The target is an N-acetyltransferase from Ornithinimicrobium, and the binder is an antibody Fv with a heavy chain (HC) and a light chain (LC), each numbered sequentially.

Target sequence: MSEPQIVHHPDHKRWEAMVGEGQDARSVGFLSYEMRGDVMDMQHTVVDPAMRGHGLGGRLVEAGLQHARAEGLRVRPTCPFIPPYMAQHPEHLDLLEGAPKVGESDG

Starting binder, the first baseline: VH: QVQLVESGGGVVQPGRSLRLSCAASGFTFSDYYMHWVRQAPGKGLEWVAVISDDGLDKYYTDSVKGRFTISRDNSKNTLYLQMNTLRAEDTAVYYCARGNRKYVDYPLSGMDVWGKGTTVTVSS VL: DIQMTQSPSSLSASVGDRVTITCRASQSIIFLLNWYQQKPGKAPKLLIYAADKLQSGVPSRFSGSGSGTDFTLTISSLQPEDFATYYCQQTFDYPSTFGGGTKVEIK

Predicted complex (target, then binder):
């Protein structure tokens, strides 16, 4: 069984967890967001119940947080799944809207 | 009791404007995404637009983008649809519908409360 | 945009029959599929949400199934009050879209 691949669809403001290839590729979950200036407002995390036990919710959120870091964005954790995830992954807490950025004093 | 009541429909010429209103009662209006859905005479349902609970996010079907504006006034429990540059193909019954509650019912809920509709007729 | 194709466009059945209506999405929508009933001159009524969840107050003879692209509404024992047109709707992505409808006539 192939591992689901996380794909960013910026035109649709979501990350999708995809299984299969080519025309057989299908979504088995997503993380959706809205942009508020430089804040990524992460709104919904949906995972196909058949894919439970694969950690897809966490993988989707991680992809979003890594992107926010790479692009210098802040995160608003509107989706209720995200605050507990970030508490278990405290390296991302500096991404929260209003938090001081790591290395900000270097400029 | 939960209720949605549309108003503002009528007969207008192409190129004119109308503003539809939807008065909500019996529930906490500001917790819900709200939709407009239309149905042309003898035809199926067509989703028109949605607005988030706080009014910040709006989406439209392609045929109305740039002409229609969905809005809400949470202090008055009212949803609006401003319809500009009306065309004959906009002729339909327009329904107001309650969508998801933010946080609790996102993607798992359908449109569970509907108004009775208001009729818009666009003809020369 | 995601196209929703309903089959059949119409059908006739007797009271007590098992009726099956299908809906196919042009791409995977996971389980984000609703079913509605509409009687002549009335607003639609939500029957099923999230593919298989029965809305409160809807008789248990209605059921939904499917995931991905292929979905089914089943009426296990058709009743006289089930004369209506049935629509599916995807809520996976904007713009949301309905199927073309299935008119169910009682013989």

Every structure and every change in binding described here is a computational model's prediction; none has been observed in an experiment.

### Trial 1: HC positions 56 and 59

This trial combines two substitutions in CDR-H2: L to D at position 56 and Y to K at position 59 of HC. The pair is strongly disfavored by the calculation, and the baseline stands. In the baseline, L56 packs against target R36, while Y59 packs on target K13 and hydrogen-bonds to target K13 and E34. The variant has no reliable modelled pose, so its own contacts cannot be read. One plausible problem is K59, which would bring a positive charge towards the positive K13.

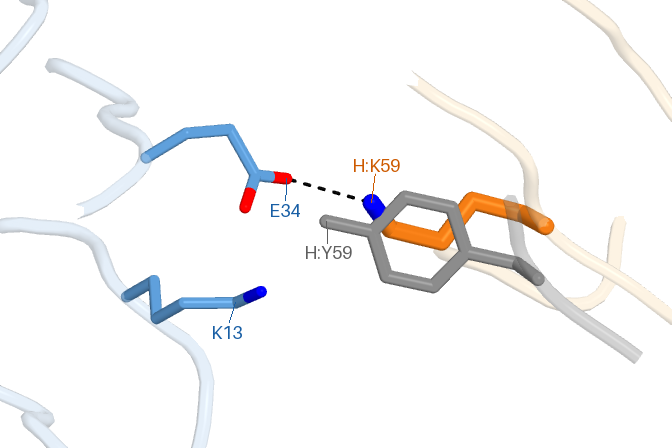
HC Y to K at position 59, with target K13 and E34; the old side chain is gray, the new one orange and the target blue. Only one of the repeated predictions is pictured each time, with dashes for its possible hydrogen bonds; the text goes by what most predictions agree on, which may be fewer bonds.

### Trial 2: HC position 103 and LC position 31

Here Y becomes W at position 103 of HC, in CDR-H3, and F becomes H at position 31 of LC, in CDR-L1. Predicted binding is essentially unchanged, and the baseline is kept. Y103 packs on target T78; W103 has only a marginal contact with target P80. F31 packs on target V46, D48 and P49, of which H31 keeps only P49. Elsewhere, LC D93 gains a salt bridge with target R14, while LC I30 loses its packing on target S27. The gains and losses may roughly cancel.

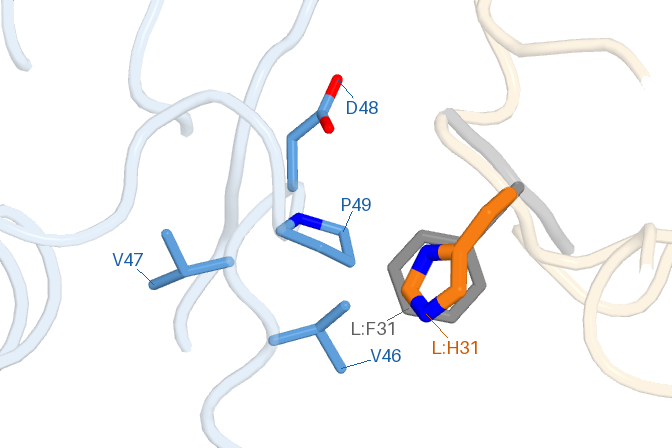
LC F to H at position 31, with target V46, V47, D48 and P49.

### Trial 3: LC positions 31 and 92

Two light-chain substitutions are made together: F to R at position 31, in CDR-L1, and F to Y at position 92, in CDR-L3. The double variant ranks higher and becomes the new baseline. R31 keeps the packing on target P49 but loses that on V46 and D48. Y92 retains what F92 had, a hydrogen bond from its backbone to target R14 and packing on target S27 and F30, and adds hydrogen bonds to target E16 and S27. The added polar hydroxyl probably makes these possible.

Other contacts shift too. LC D93 now pairs with target R14 and HC D57 hydrogen-bonds to target Q43, but HC Y59 loses its contacts with K13 and HC Y103 its packing on T78. The trial cannot say which substitution matters more.

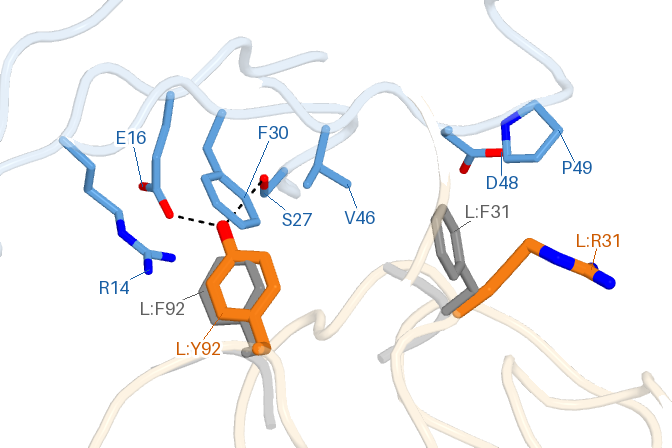
LC F to Y at position 92 and F to R at position 31, with target R14, E16, S27, F30, V46, D48 and P49.

### Trial 4: HC positions 33 and 56, LC position 30

This trial joins Y to F at position 33 (CDR-H1) and L to P at position 56 (CDR-H2) of HC with I to M at position 30 of LC (CDR-L1). The model considers the triple variant less likely to bind, so the baseline is retained. M30 keeps I30's packing on target S27, V28, G29 and D48 and extends it to F30, V46 and V47. On the heavy chain, F33 loses a marginal contact with target H44, and P56 is left with only a slight touch on R36, where L56 packs. The smaller P may cover R36 less well, but the drop cannot be assigned to one substitution. More contacts at one position do not guarantee a better rank.

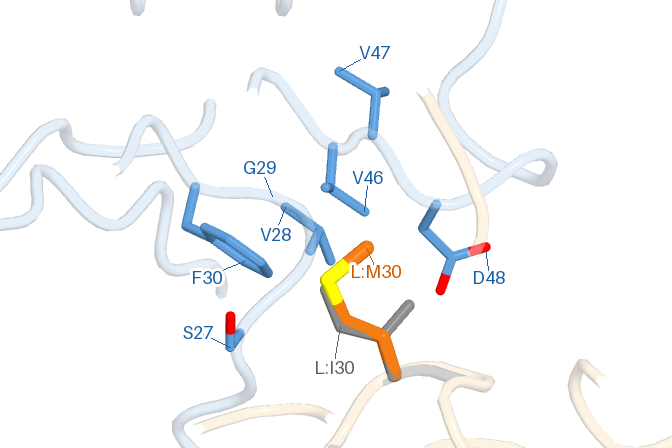
LC I to M at position 30, with target S27, V28, G29, F30, V46, V47 and D48.

### Trial 5: HC position 106, LC positions 30 and 92

The substitutions are Y to I at position 106 of HC (CDR-H3), and I to V at position 30 and Y to D at position 92 of LC. Together they are expected to hurt binding badly, and the baseline is unchanged. Y106 has no lasting target contact at this stage, whereas I30 packs on S27, V28, G29 and D48 of the target, and Y92 packs on F30 and hydrogen-bonds to E16. The model cannot place the variant with confidence. D92 would lack the aromatic ring and bring a negative charge near the negative E16, a likely but unisolated handicap.

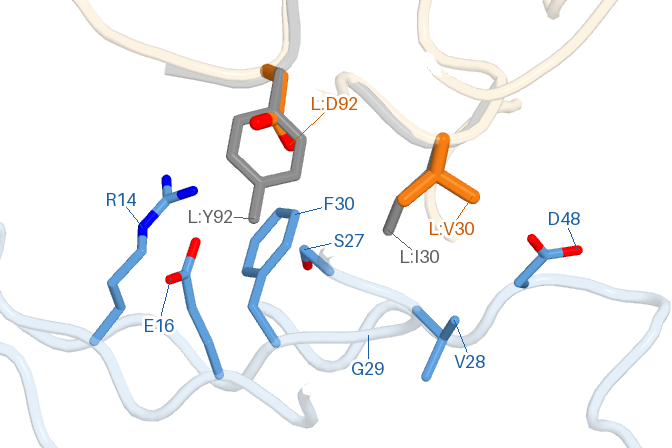
LC I to V at position 30 and Y to D at position 92, laid onto the earlier design's pose, with target R14, E16, S27, V28, G29, F30 and D48.

### Trial 6: HC position 102, LC positions 30 and 93

K becomes Y at position 102 of HC (CDR-H3), while in LC I becomes W at position 30 and D becomes Y at position 93 (CDR-L3). By the model, this variant is much less likely to bind; the baseline stays. K102 merely grazes target T78, but D93 hydrogen-bonds to target H12 and forms a salt bridge with target R14. Y93 has no negative charge with which to keep that salt bridge, which may contribute to the fall. The bulkier W30 is changed at the same time, and the variant's pose is too uncertain to separate the effects.

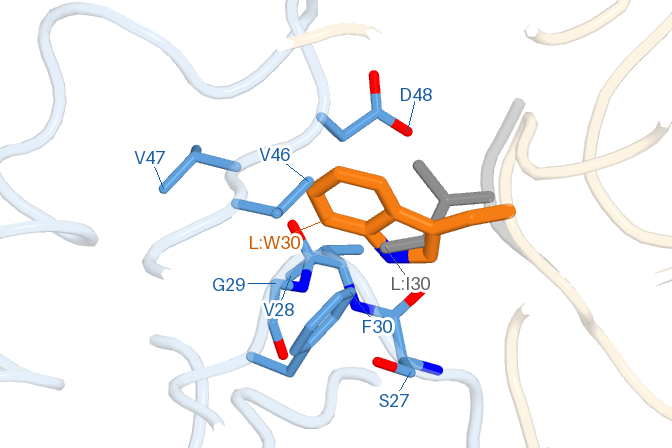
LC I to W at position 30, with target S27, V28, G29, F30, V46, V47 and D48.

### Trial 7: HC position 102, LC positions 30 and 92

The next combination is K to L at position 102 of HC, with I to E at position 30 and Y to S at position 92 of LC. It ranks far lower than the baseline, which is carried forward. I30 sits against a largely nonpolar stretch of target, S27 to G29, with D48 alongside. E30 would place a negative charge there, close to the negative D48, which probably suits the site poorly. S92 keeps a hydroxyl but not the ring that packs on target F30. No trustworthy pose emerges, so the shares of blame remain open.

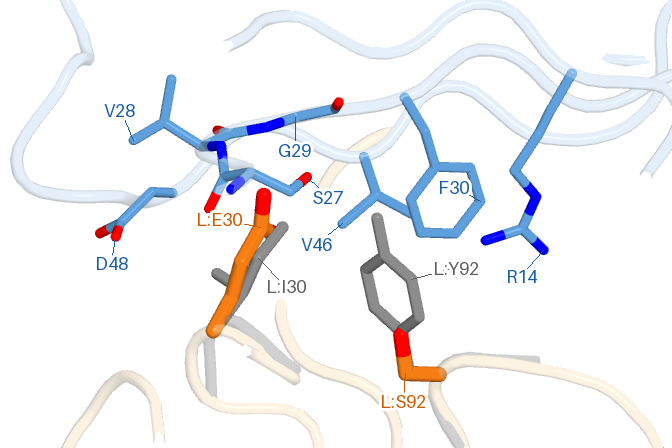
LC I to E at position 30 and Y to S at position 92, laid onto the earlier design's pose, with target R14, S27, V28, G29, F30, V46 and D48.

### Trial 8: HC position 57

A single substitution is tested: D to R at position 57 of HC, in CDR-H2. Predicted binding is sharply reduced, and the baseline remains. D57 forms a salt bridge with target R36 and a hydrogen bond to target Q43, although it also lies near the like-charged target E34. R57 reverses the charge, so it would likely repel R36 instead of pairing with it. An attraction to E34 is conceivable, but it does not rescue the prediction. The variant has no dependable pose, yet the effect belongs to this position alone.

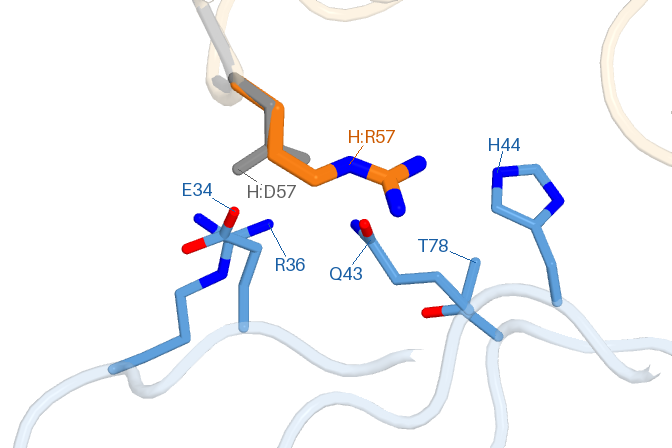
HC D to R at position 57, laid onto the earlier design's pose, with target E34, R36, Q43, H44 and T78.

### Trial 9: HC position 59

Only one residue changes: Y to A at position 59 of HC. The calculation disfavors it, though less severely than the charge reversal at position 57, and the baseline holds. Y59 hydrogen-bonds to target E34; A59 makes no lasting target contact. HC Y103 regains packing on target T78, evidently without making up the difference. The small, nonpolar A cannot supply the lost hydrogen bond, a reasonable explanation for the lower rank.

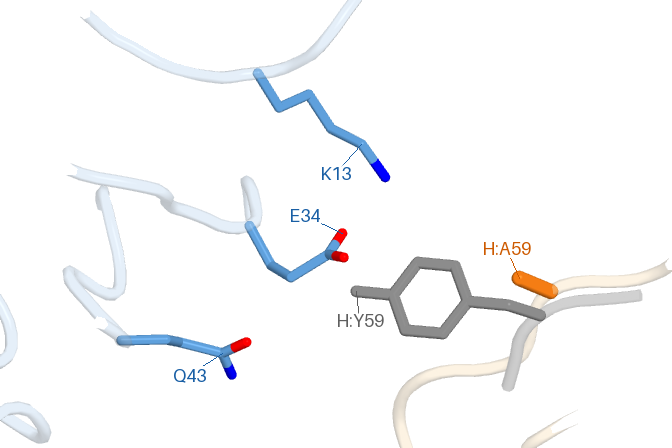
HC Y to A at position 59, with target K13, E34 and Q43.

### Trial 10: HC positions 33 and 59, LC position 28

Y to M at position 33 and Y to N at position 59 of HC are combined with S to T at position 28 of LC, in CDR-L1. The triple variant is expected to be much worse, and the baseline is not replaced. S28 packs on target R26, and its side chain hydrogen-bonds to the backbone of target S27. T28 keeps the hydroxyl but is bulkier. N59 is polar but lacks the ring and reach of Y59, which may weaken the contact with E34. The model offers no confident arrangement, so this remains a joint result.

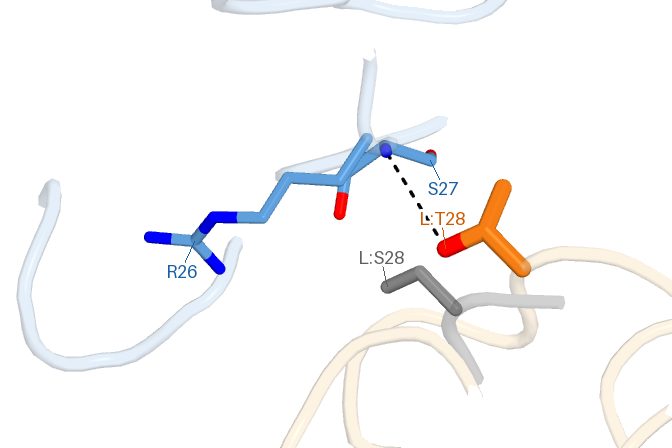
LC S to T at position 28, with target R26 and S27.

### Trial 11: LC positions 32 and 93

Both substitutions lie in LC: L to F at position 32 (CDR-L1) and D to I at position 93 (CDR-L3). The pair ranks far below the baseline, which is kept. L32 packs on target F30, while D93 bonds to H12 and pairs with the positive R14. I93 cannot form that salt bridge because it is uncharged, a likely cost. F32 is larger than L32, but its separate effect is unknown, and the variant cannot be positioned reliably.

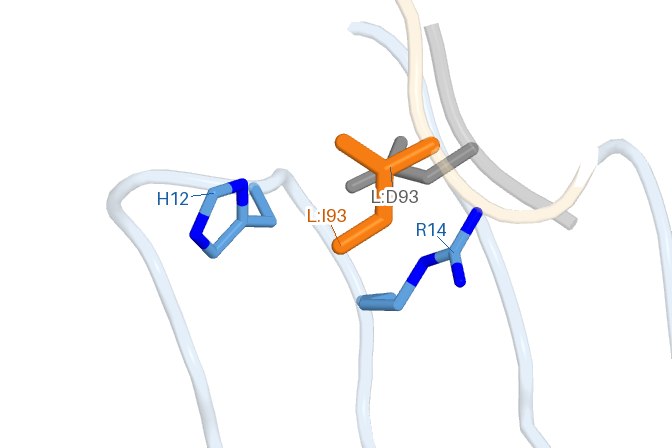
LC D to I at position 93, with target H12 and R14.

### Trial 12: HC positions 103 and 106, LC position 91

This trial makes three substitutions: Y to L at position 103 and Y to E at position 106 of HC, both in CDR-H3, and T to G at position 91 of LC, in CDR-L3. Predicted binding is improved, and all three enter the new baseline. None of the original residues has a lasting target contact in the preceding baseline. Afterwards, L103 comes marginally close to target P80, while E106 and G91 still make no steady contact. The contacts therefore do not explain the gain, nor show which substitution produces it.

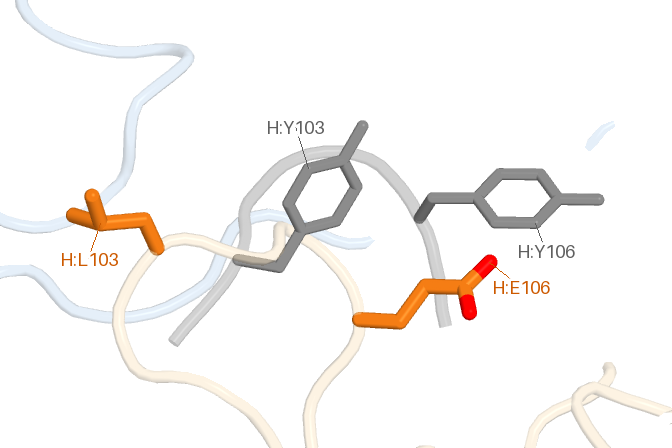
HC Y to E at position 106 and Y to L at position 103, with the old binder laid onto the new pose; no target residue is close enough to be drawn.

### Trial 13: LC positions 32 and 92

L to F at position 32 and Y to T at position 92 of LC are tried together. The calculation strongly disfavors them, leaving the baseline as it is. L32 and Y92 both pack on target F30, and Y92 also hydrogen-bonds to target E16 and S27. T92 retains a hydroxyl but is smaller and has no aromatic ring, so it probably covers F30 less well. The modelled pose is unreliable, and F32 may also contribute.

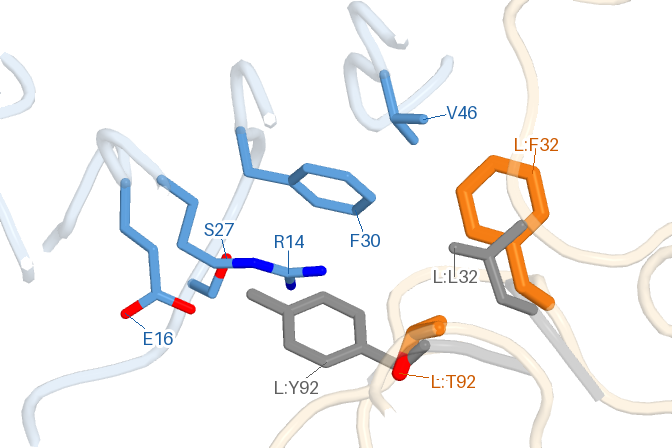
LC Y to T at position 92 and L to F at position 32, laid onto the earlier design's pose, with target R14, E16, S27, F30 and V46.

### Trial 14: LC position 28

One substitution is made: S to G at position 28 of LC. It is favored by the calculation and becomes the new baseline. Locally, contact is lost: S28 packs on target R26 and hydrogen-bonds to the backbone of S27, whereas G28 only skims both residues. Elsewhere, HC Y59 gains a hydrogen bond to target K13 and HC D57 loses the one to Q43. These mixed changes do not clearly explain the improvement, but it can be credited to this substitution.

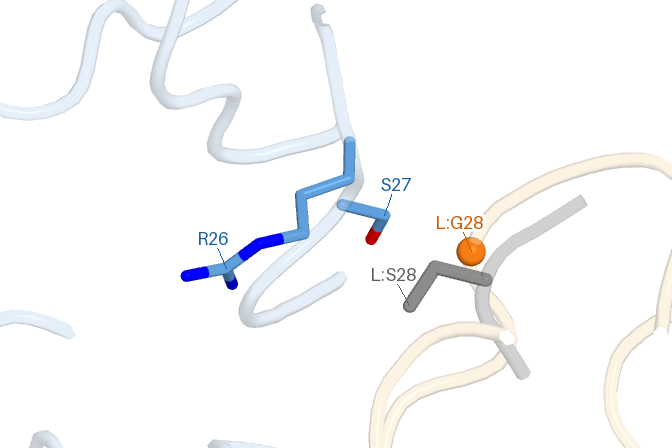
LC S to G at position 28, with target R26 and S27.

### Trial 15: HC position 57, LC positions 28 and 30

D to N at position 57 of HC is combined with G to H at position 28 and I to Y at position 30 of LC. Predicted binding drops steeply, and the baseline survives. D57 again has its salt bridge with target R36; N57 is similar in size but uncharged, so it would lose that pairing, a probable part of the cost. H28 and Y30 also add bulk in CDR-L1. With no firm pose, their contributions cannot be separated.

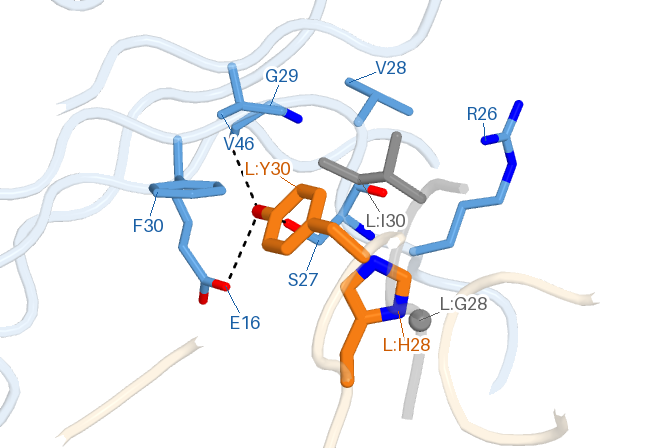
LC I to Y at position 30 and G to H at position 28, with target E16, R26, S27, V28, G29, F30 and V46.

### Trial 16: HC positions 59 and 105, LC position 92

The substitutions are Y to F at position 59 and D to N at position 105 of HC, with Y to V at position 92 of LC. The model ranks the combination much lower, so the baseline is retained. Y59 hydrogen-bonds to target K13 and E34, and Y92 to target E16 and S27. F59 and V92 both lack the hydroxyl, which likely costs polar contacts; D105 has only a marginal contact with target T45. The variant's pose is not dependable, and the three effects stay entangled.

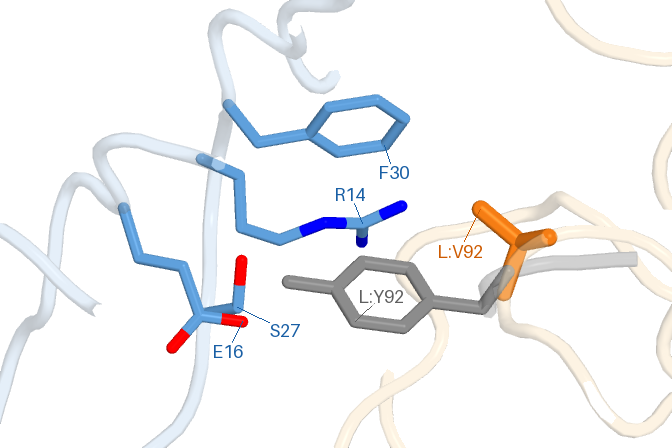
LC Y to V at position 92, laid onto the earlier design's pose, with target R14, E16, S27 and F30.

### The best design

The overall best is the baseline set in trial 14. It carries L103 and E106 in HC, and G28, R31, G91 and Y92 in LC. It ranks far higher than the starting binder, with moderate confidence in its modelled interface.

Final sequence: VH: QVQLVESGGGVVQPGRSLRLSCAASGFTFSDYYMHWVRQAPGKGLEWVAVISDDGLDKYYTDSVKGRFTISRDNSKNTLYLQMNTLRAEDTAVYYCARGNRKLVDEPLSGMDVWGKGTTVTVSS VL: DIQMTQSPSSLSASVGDRVTITCRASQGIIRLLNWYQQKPGKAPKLLIYAADKLQSGVPSRFSGSGSGTDFTLTISSLQPEDFATYYCQQGYDYPSTFGGGTKVEIK

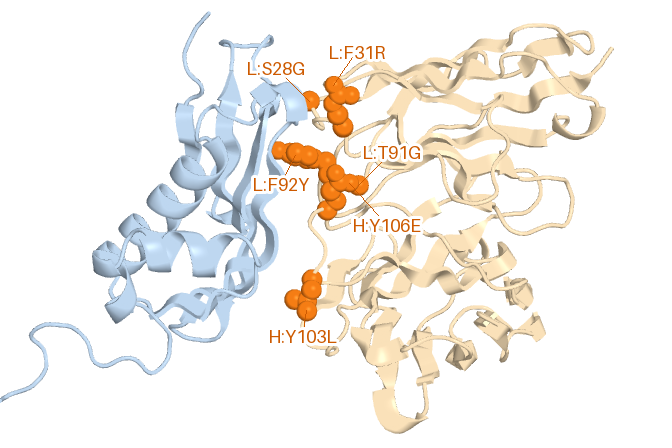
The whole final complex, with the target pale blue, the binder pale orange and the side chains that differ from the start shown as orange spheres.

### What this target wants from a binder

The predictions favor a negative side chain at HC 57, facing target R36. Reversing its charge alone is strongly disfavored, and neutral N fails in a combination. They also favor Y at HC 59, near K13 and E34: A alone ranks lower, and K, N and F all appear in losing combinations.

On the light chain, Y at position 92 offers both a ring for F30 and hydrogen bonds to E16 and S27. D, S, T and V all fare badly there, though always alongside other changes. D93 suits H12 and R14; Y and I, which lack its charge, occur only in poor combinations. I30 and L32 are best left as nonpolar residues of moderate size, since no replacement tried at either is carried forward, though none is tested alone.

At LC 28, G is favored over S on its own, while bulkier T and H appear in failed combinations. R31 and the changes at HC 103, HC 106 and LC 91 come with improvements, but their individual value is unproven. The main things to avoid are losing or reversing the charge at HC 57 and removing the Y side chain at HC 59.